Interviewer: What is the target?

Designer: It's an excisionase family DNA-binding domain-containing protein from Bacillota, and the chain here may be just one domain of it. The binder is a nanobody, a single antibody domain that reaches its target mainly through three loops, CDR1, CDR2 and CDR3.

Interviewer: Here are the two starting sequences, numbered straight along each chain rather than by an antibody scheme.

Target sequence: MQSKIEMPLEHKPILTIREASFYTGISEKKLIEITNLYACPFVLWMGNRRFIKRKAFEKFIQTSEFKGGADDEQIE

Starting nanobody: QVQLQESGGGLVQAGGSLRLSCAVSGITVSRHWNYWYRQAPGKQRELVAIIVSEEGTIYADSAKGRFTISRDNTKNTVYLQMDNLKPEDTAVYYCNAYNRRGDYWGQGTQVTVSS

Predicted complex (target, then binder):
Amino acid sequence: MQSKIEMPLEHKPILTIREASFYTGISEKKLIEITNLYACPFVLWMGNRRFIKRKAFEKFIQTSEFKGGADDEQIE
Amino acid sequence: QVQLQESGGGLVQAGGSLRLSCAVSGITVSRHWNYWYRQAPGKQRELVAIIVSEEGTIYADSAKGRFTISRDNTKNTVYLQMDNLKPEDTAVYYCNAYNRRGDYWGQGTQVTVSS
Repeated sequence: MQSKIEMPLEHKPILTIREASFYTGISEKKLIEITNLYACPFVLWMGNRRFIKRKAFEKFIQTSEFKGGADDEQIE
Repeated sequence: QVQLQESGGGLVQAGGSLRLSCAVSGITVSRHWNYWYRQAPGKQRELVAIIVSEEGTIYADSAKGRFTISRDNTKNTVYLQMDNLKPEDTAVYYCNAYNRRGDYWGQGTQVTVSS
């Protein structure tokens, strides 16, 4: 039973919209729009609640700008 | 300065085809998620298609099977091929480039499909 264990986002198999947003920097609004699309390959619906299948999500986005949750793009 | 400029809109008969182009400067399209949205009068803007890679595309139900999003990274340009157009496709179409650093929009191009 996984309940209270804190796990790094890159190891969680299932993410909430907020977690996926934090992980990639993609806004929650953009993620909601994408996951509403019929053919979205990475959304998981449990009733009316939506979740993000992390590995499918990573495979889909394929760009370093969004992967890994790291923010190494701030250059002065 | 970042600029997205849509073109290729116009008036077309139902059943016809149009190819929209989104010429991009100031950013590199391949480092962004590239979107096409549309907005008909009196309606909310809706997402039509997304491309994140040549194989990473998703379409709205209304567009699936009729529209194809693509991009040419050497021309820094995103395209929307629209086939078998219907009057319901009449809208202003906007391109969008998005990543963690920015959310960039074009000014839109009108597509009008007559019966």

Interviewer: What does the site on the target look like?

Designer: It's a mostly greasy surface with charged residues around it. Target I26, I34, F57, F60, I61 and F66 offer hydrophobic contact, and the loop from L37 to F42 adds more. Target K30 and E33 supply charge on one helix, while E65 and E73 are acidic. In the starting model, W33 in CDR1 meets target I26, I34 and F66, I58 in CDR2 covers the L37–P41 loop and F60, and D103 in CDR3 forms a salt bridge with target K30. The structures here are modelled, and every effect on binding is a prediction drawn from them, not a measurement.

Interviewer: Start with CDR2 and CDR3. If we make V52→F, I58→L and R101→Q together, do we lose affinity?

Designer: No, we're predicted to gain it, so this variant becomes the current lead. V52 touches only target F60. F52 keeps that contact, reaches target S64 and pairs backbone to backbone with E65. L58 still covers target L37, P41 and F60, trading A39 for C40. Position 101 has no steady contact either way. The larger F52 probably fills the greasy surface better, but the three mutations come as a set, so none can claim the gain.

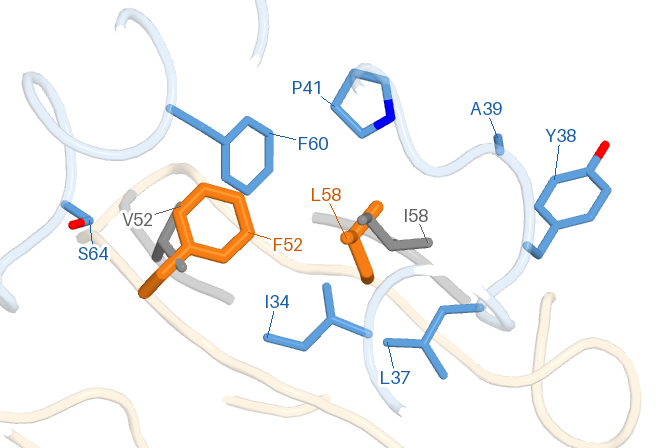
V52→F and I58→L, with the old side chains gray, the new ones orange, and target I34, L37, Y38, A39, P41, F60 and S64 blue. Each close-up shows one of several predicted models, with close polar atoms joined by dashes; the text counts only contacts that most of the models share.

Interviewer: Next, W33→L in CDR1, Y59→L in CDR2 and R100→K in CDR3. What's the verdict?

Designer: Unfavourable, with weaker predicted binding; the current lead stays. W33 spans target I26, I34 and F66 and hydrogen-bonds to S64, whereas L33 keeps only F66. R100 gives up its contact with F66 and its hydrogen bond to the backbone of target T24, and K100 rests on G25 instead. Y59 pairs with target Y38 through its backbone, and L59 still does. The smaller leucine at 33 likely leaves greasy surface uncovered, though the variant can't separate that from the change at 100.

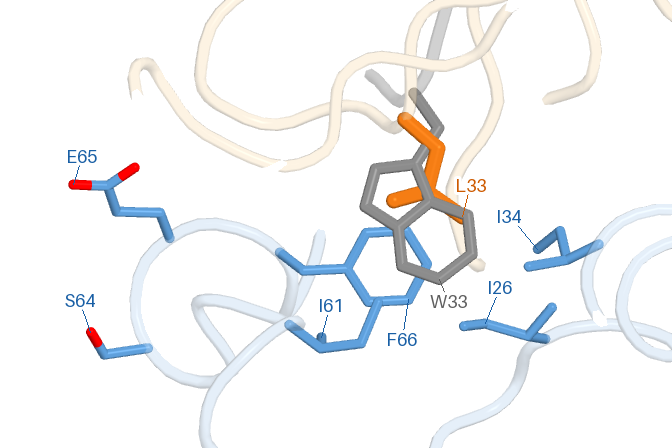
W33→L, shown with target I26, I34, I61, S64, E65 and F66.

Interviewer: Is this binder improved by R31→D, in CDR1?

Designer: It appears not; predicted binding is about the same, and the current lead stands. R31 only grazes target E65. D31 hydrogen-bonds backbone to backbone with target K67, and neighbouring W33 picks up F60. Reversing the charge here costs little, probably because R31 has so little hold on the target in this pose.

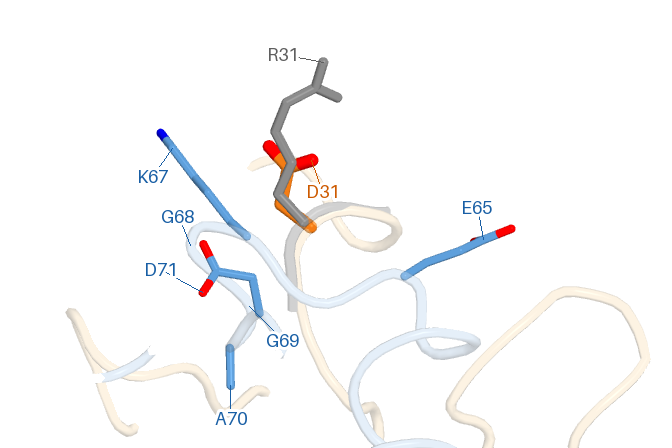
R31→D, shown with target E65, K67, G68, G69, A70 and D71.

Interviewer: Q101 came in with the first set. If we make Q101→W in CDR3, do we lose affinity?

Designer: No, predicted affinity is kept, without improving, so Q101 remains in the current lead. Q101 has no steady partner, while W101 lies against target E73. Elsewhere, Y35 gains target I34 but R100 loses its hydrogen bond to the backbone of T24. A large aromatic ring beside an acidic side chain may simply add little, so a new contact doesn't automatically make a better binder.

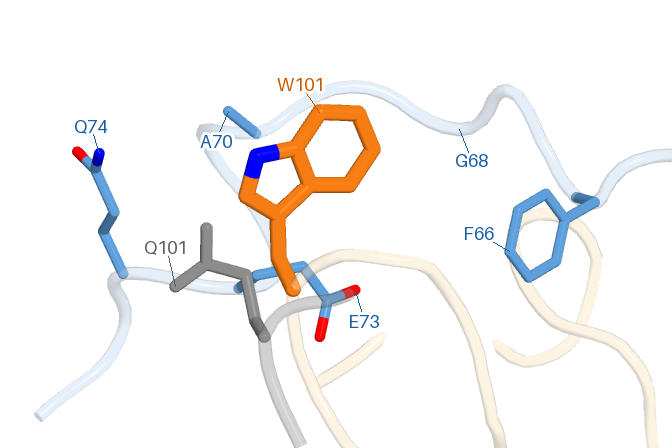
Q101→W, shown with target F66, G68, A70, E73 and Q74.

Interviewer: What's the verdict on S30→V, I50→V and N99→G, one mutation in each CDR?

Designer: Neutral. Predicted binding is essentially unchanged, and the current lead stays. S30 brushes target E65 and V30 holds nothing steadily. I50 packs against target I34, but the smaller V50 just skims L37. N99 rests on target F66, and G99 has no side chain to do so. R71 also loses a salt bridge with E65, and R100 its bond to T24. On the other side, Y35 gains I34. The contact list looks poorer than the result, and the contacts don't explain why.

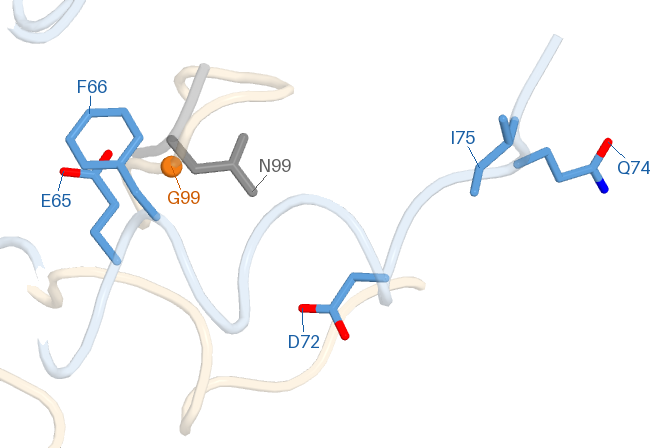
N99→G, shown with target E65, F66, D72, Q74 and I75.

Interviewer: Is this binder improved by T28→Y and W33→Y in CDR1 together with D103→K in CDR3?

Designer: It appears not; predicted binding gets far worse, and the current lead is kept. The model no longer settles on a reliable placement, so there are no new contacts to read. What's at stake is clear from the old ones: W33 covers target I26, I34 and F66, and D103 forms a salt bridge with K30. T28 has no steady contact. K103 would put a positive charge where a negative one meets target K30, a likely source of repulsion, but the three mutations aren't separated.

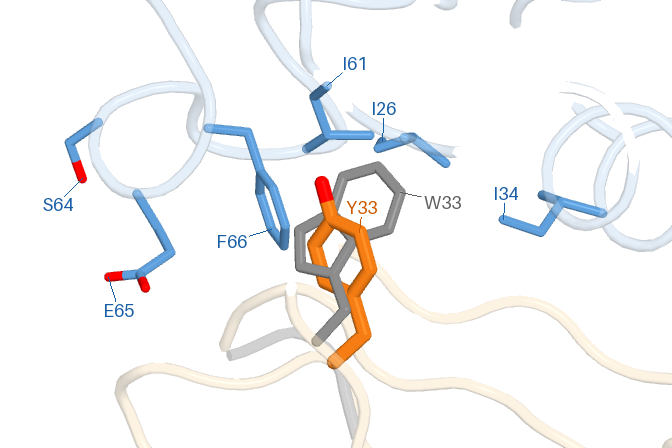
W33→Y, shown with target I26, I34, I61, S64, E65 and F66.

Interviewer: If we make S30→W in CDR1 with Y98→K and R100→K in CDR3, do we lose affinity?

Designer: Yes, predicted affinity falls a long way, and the current lead doesn't change. Again the binder has no dependable placement. Before the change, Y98 lies on target K30 and F66 and hydrogen-bonds to the backbone of S27, while R100 lies on F66 and bonds to the backbone of T24. S30 merely grazes E65. A lysine at 98 would probably be repelled by target K30, though the blame can't be assigned within this trio.

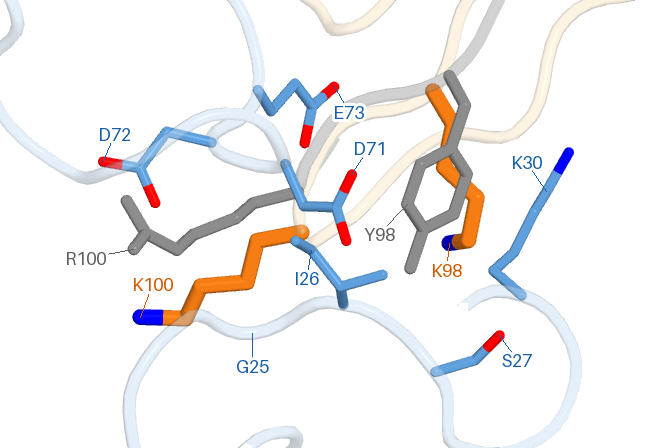
Y98→K and R100→K, shown with target G25, I26, S27, K30, D71, D72 and E73.

Interviewer: Back to R31. What's the verdict on R31→S?

Designer: Neutral. Predicted binding holds level, so R31 stays in the current lead. R31 has a light touch on target E65, and S31 has a similarly light one on E65 and F66. A small polar residue does about as well as arginine or aspartate here, which suggests that in this pose the position tolerates changes in both size and charge.

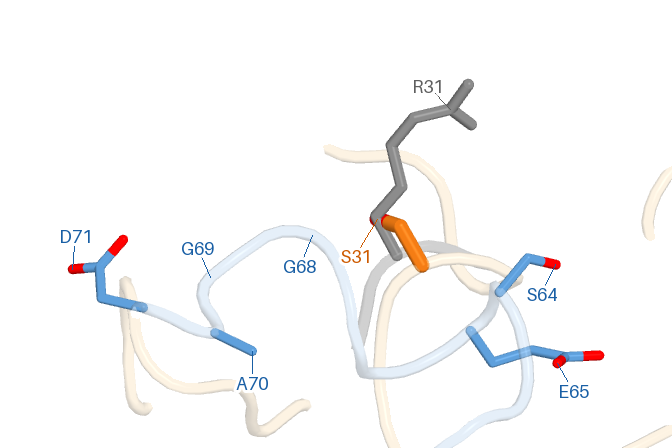
R31→S, shown with target S64, E65, G68, G69, A70 and D71.

Interviewer: Is this binder improved by Y59→S in CDR2 with Y98→W and D103→L in CDR3?

Designer: It appears not; binding is predicted to be far worse, and the current lead holds. No trustworthy placement emerges here either. The old contacts at risk are Y59's backbone pairing with target Y38, Y98's contacts with K30 and F66, and D103's salt bridge with K30. Leucine has no charge, so L103 can't make that salt bridge. That is a plausible part of the loss, but only a part, since W98 and S59 arrive with it.

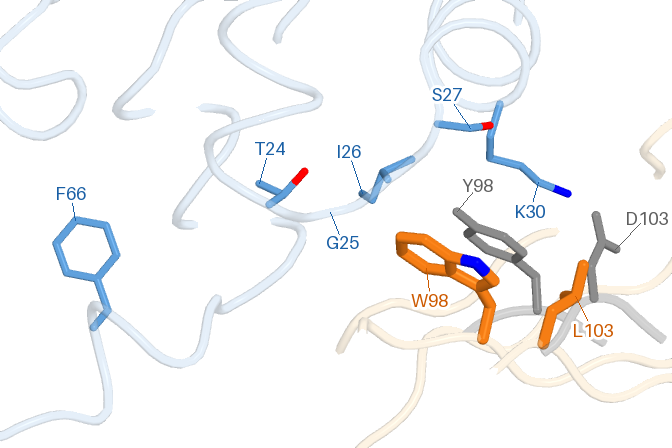
Y98→W and D103→L, shown with target T24, G25, I26, S27, K30 and F66.

Interviewer: If we make N99→S in CDR3, do we lose affinity?

Designer: No, predicted affinity is maintained, with no gain to carry forward, so N99 remains. N99 sits against target F66, and so does S99. Both side chains are small and polar, which probably makes this an even exchange.

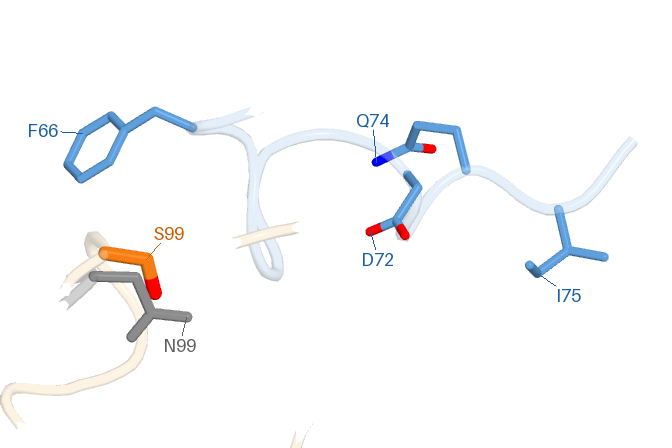
N99→S, shown with target F66, D72, Q74 and I75.

Interviewer: What's the verdict on T28→I, in CDR1?

Designer: Neutral again: predicted binding is about the same, and the current lead keeps T28. T28 has no steady partner, whereas I28 finds target I75. That is one greasy side chain meeting another, yet the extra contact probably sits too far from the main hydrophobic patch to matter much.

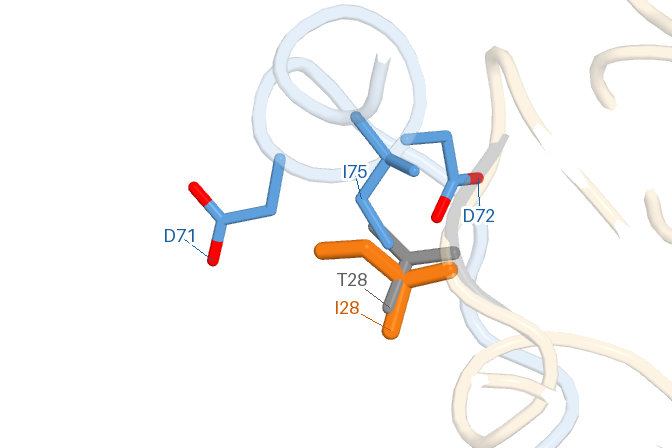
T28→I, shown with target D71, D72 and I75.

Interviewer: Is this binder improved by Y98→R alone?

Designer: It appears not; predicted binding worsens, and Y98 stays in the current lead. The tyrosine's contacts with target K30 and F66 disappear, along with its hydrogen bond to the backbone of S27. R98 bonds to the backbone of G25 instead. The salt bridge to target E65 passes from R71 to R31, so that charge pairing survives. The likely problem is a positive side chain placed near target K30, where like charges repel.

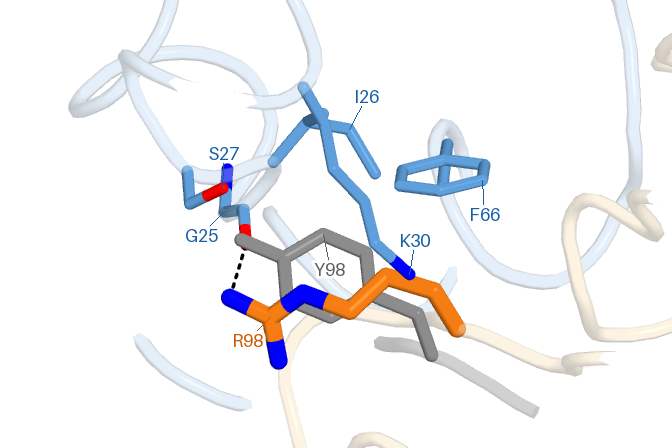
Y98→R, shown with target G25, I26, S27, K30 and F66.

Interviewer: If we make L58→V in CDR2, do we lose affinity?

Designer: Yes, a great deal by prediction, and L58 stays in the current lead. L58 nestles among target L37, C40, P41 and F60. With V58, the model finds no placement it can rely on. Valine is smaller than leucine, and smaller than the isoleucine of the starting design, so it probably fills this greasy spot less well. Still, so large a drop from so small a trim is more than the contacts alone explain.

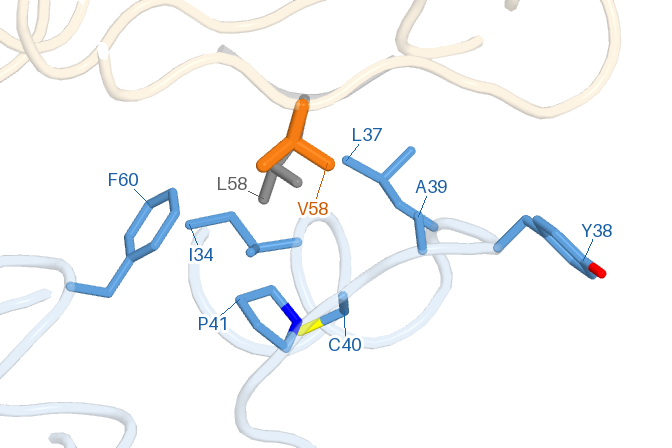
L58→V, shown with target I34, L37, Y38, A39, C40, P41 and F60.

Interviewer: What's the verdict on S30→K, in CDR1?

Designer: Neutral. Predicted binding doesn't move appreciably, and the current lead keeps S30. S30 only brushes target E65, while K30 on the binder packs against it and forms a salt bridge. At the same time, R71 loses its own salt bridge with E65. One positive partner seems to replace another, which would explain the lack of net gain.

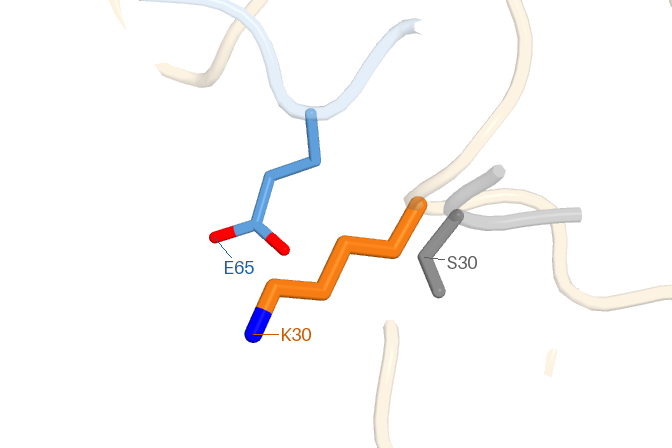
S30→K, shown with target E65.

Interviewer: Is this binder improved by N99→A?

Designer: It appears not; predicted binding is about the same, and N99 stays. A99 no longer reaches target F66. Y98 also leaves F66, R71 drops its salt bridge with E65, and R100 loses its bond to the backbone of T24, while Y35 gains I34. Serine, alanine and, within a set, glycine are all tolerated here, so the side chain at 99 probably contributes little.

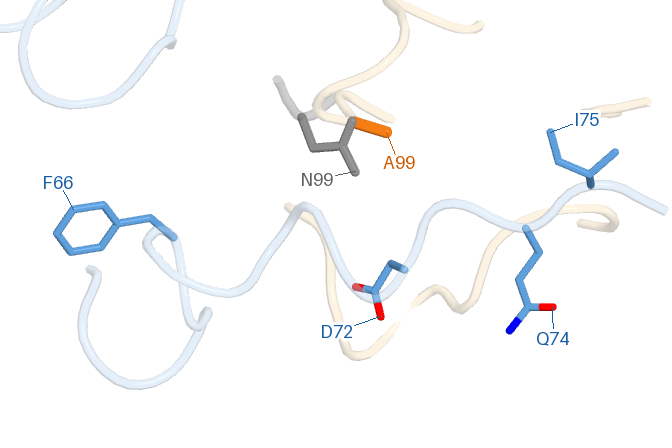
N99→A, shown with target F66, D72, Q74 and I75.

Interviewer: If we make G56→S in CDR2, do we lose affinity?

Designer: No, we gain it, and by a large predicted margin. This variant becomes the current lead, with S56 carried forward. G56 has no steady contact, and S56 just grazes target F60. W33 shifts more: it gains F60 and E65, including a backbone pairing with E65, but leaves I34. Y35 loses K30, and D61 loses Y38. Serine adds a small polar side chain beside the target, but the contacts don't account for a gain this large.

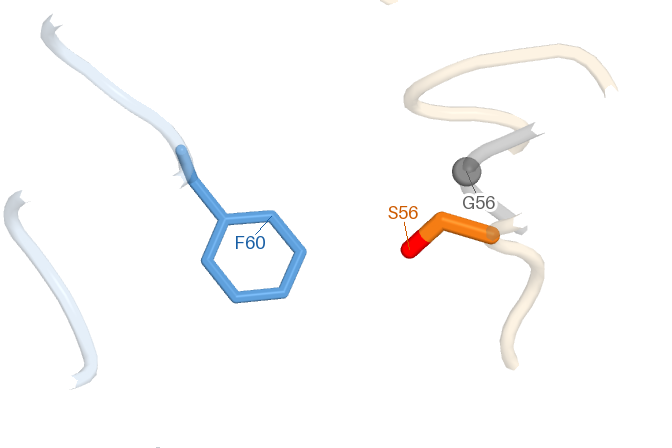
G56→S, shown with target F60.

Interviewer: With S56 in place, what's the verdict on Y98→Q?

Designer: Favourable: predicted binding improves, and Q98 joins the current lead. Y98 touches target I26, K30 and F66. Q98 gives up F66, keeps the other two and adds a hydrogen bond to K30. The binder also shifts, so that S30 hydrogen-bonds to target E65 and R31 forms a salt bridge with it, while W33 lets go of F60 and I61. An uncharged polar side chain can likely partner target K30 without the repulsion expected of R98, though the shift in pose may contribute too.

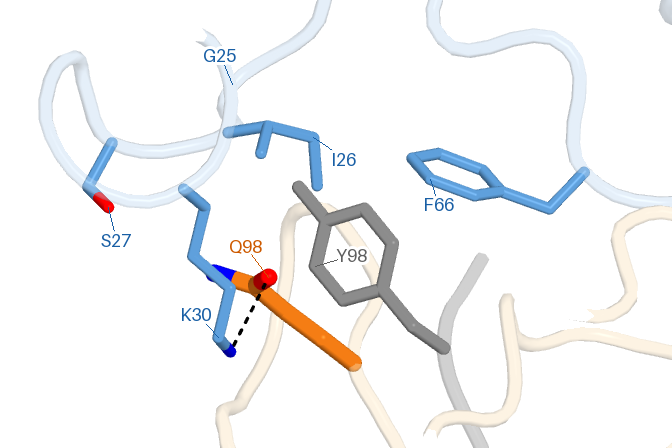
Y98→Q, shown with target G25, I26, S27, K30 and F66.

Interviewer: Is this binder improved by R31→K, L58→F and R100→K?

Designer: It appears not; predicted binding is far worse, and the current lead stays. K31 still touches target E65 but loses the salt bridge. F58 drops C40 and F42 and picks up A39. K100 keeps F66 but loses G25, the hydrogen bonds to the backbones of Y23 and G68, and the salt bridge with E73. Lost charge pairing is a likely contributor, but the variant doesn't show which mutation does most of the harm.

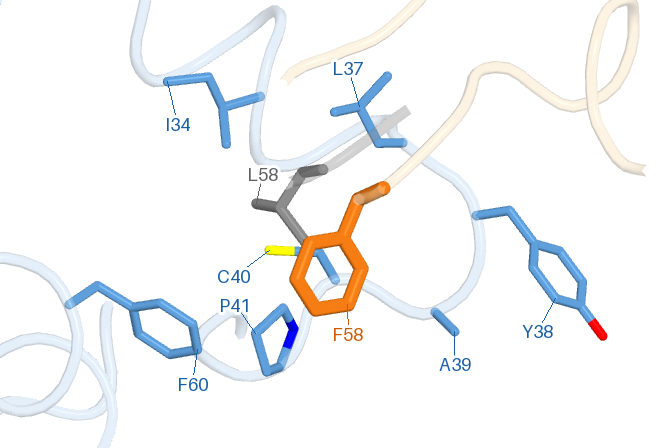
L58→F, shown with target I34, L37, Y38, A39, C40, P41 and F60.

Interviewer: So which design comes out on top?

Designer: The one with V52→F, G56→S, I58→L, Y98→Q and R101→Q. It's predicted to bind far better than the starting design, and its modelled interface is confident.

Final nanobody: QVQLQESGGGLVQAGGSLRLSCAVSGITVSRHWNYWYRQAPGKQRELVAIIFSEESTLYADSAKGRFTISRDNTKNTVYLQMDNLKPEDTAVYYCNAQNRQGDYWGQGTQVTVSS

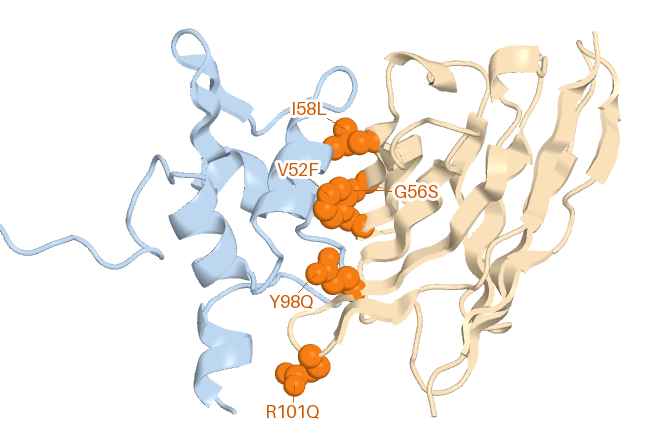
The whole final complex, with the target pale blue, the binder pale orange, and the side chains that differ from the start as orange spheres.

Interviewer: What does this target want from a binder?

Designer: The predictions favor a greasy core in CDR2. Position 58 wants leucine: valine alone is far worse, and phenylalanine fails within a set. F52 suits target F60 and I61, though it was only tested alongside other mutations. Serine at 56 is strongly favored over glycine, and in the final model it hydrogen-bonds to the backbone of target F60.

Around target K30, they favor a neutral polar side chain at 98. Glutamine beats tyrosine, arginine is worse, and lysine fails in company. D103 looks worth keeping for its salt bridge with K30, since both sets that replace it do far worse, but it's never tested alone. The same caution covers W33, whose broad aromatic contact is lost or put at risk in two losing sets, and R100, where lysine appears only in losing sets.

Positions 28, 30, 31, 99 and 101 look forgiving when changed singly. R31 deserves some care, because those single tests precede the pose in which it forms a salt bridge with target E65. The things to avoid are extra positive charge near target K30 and a shortened side chain at 58. A new contact at the edge is no promise of a gain in predicted binding.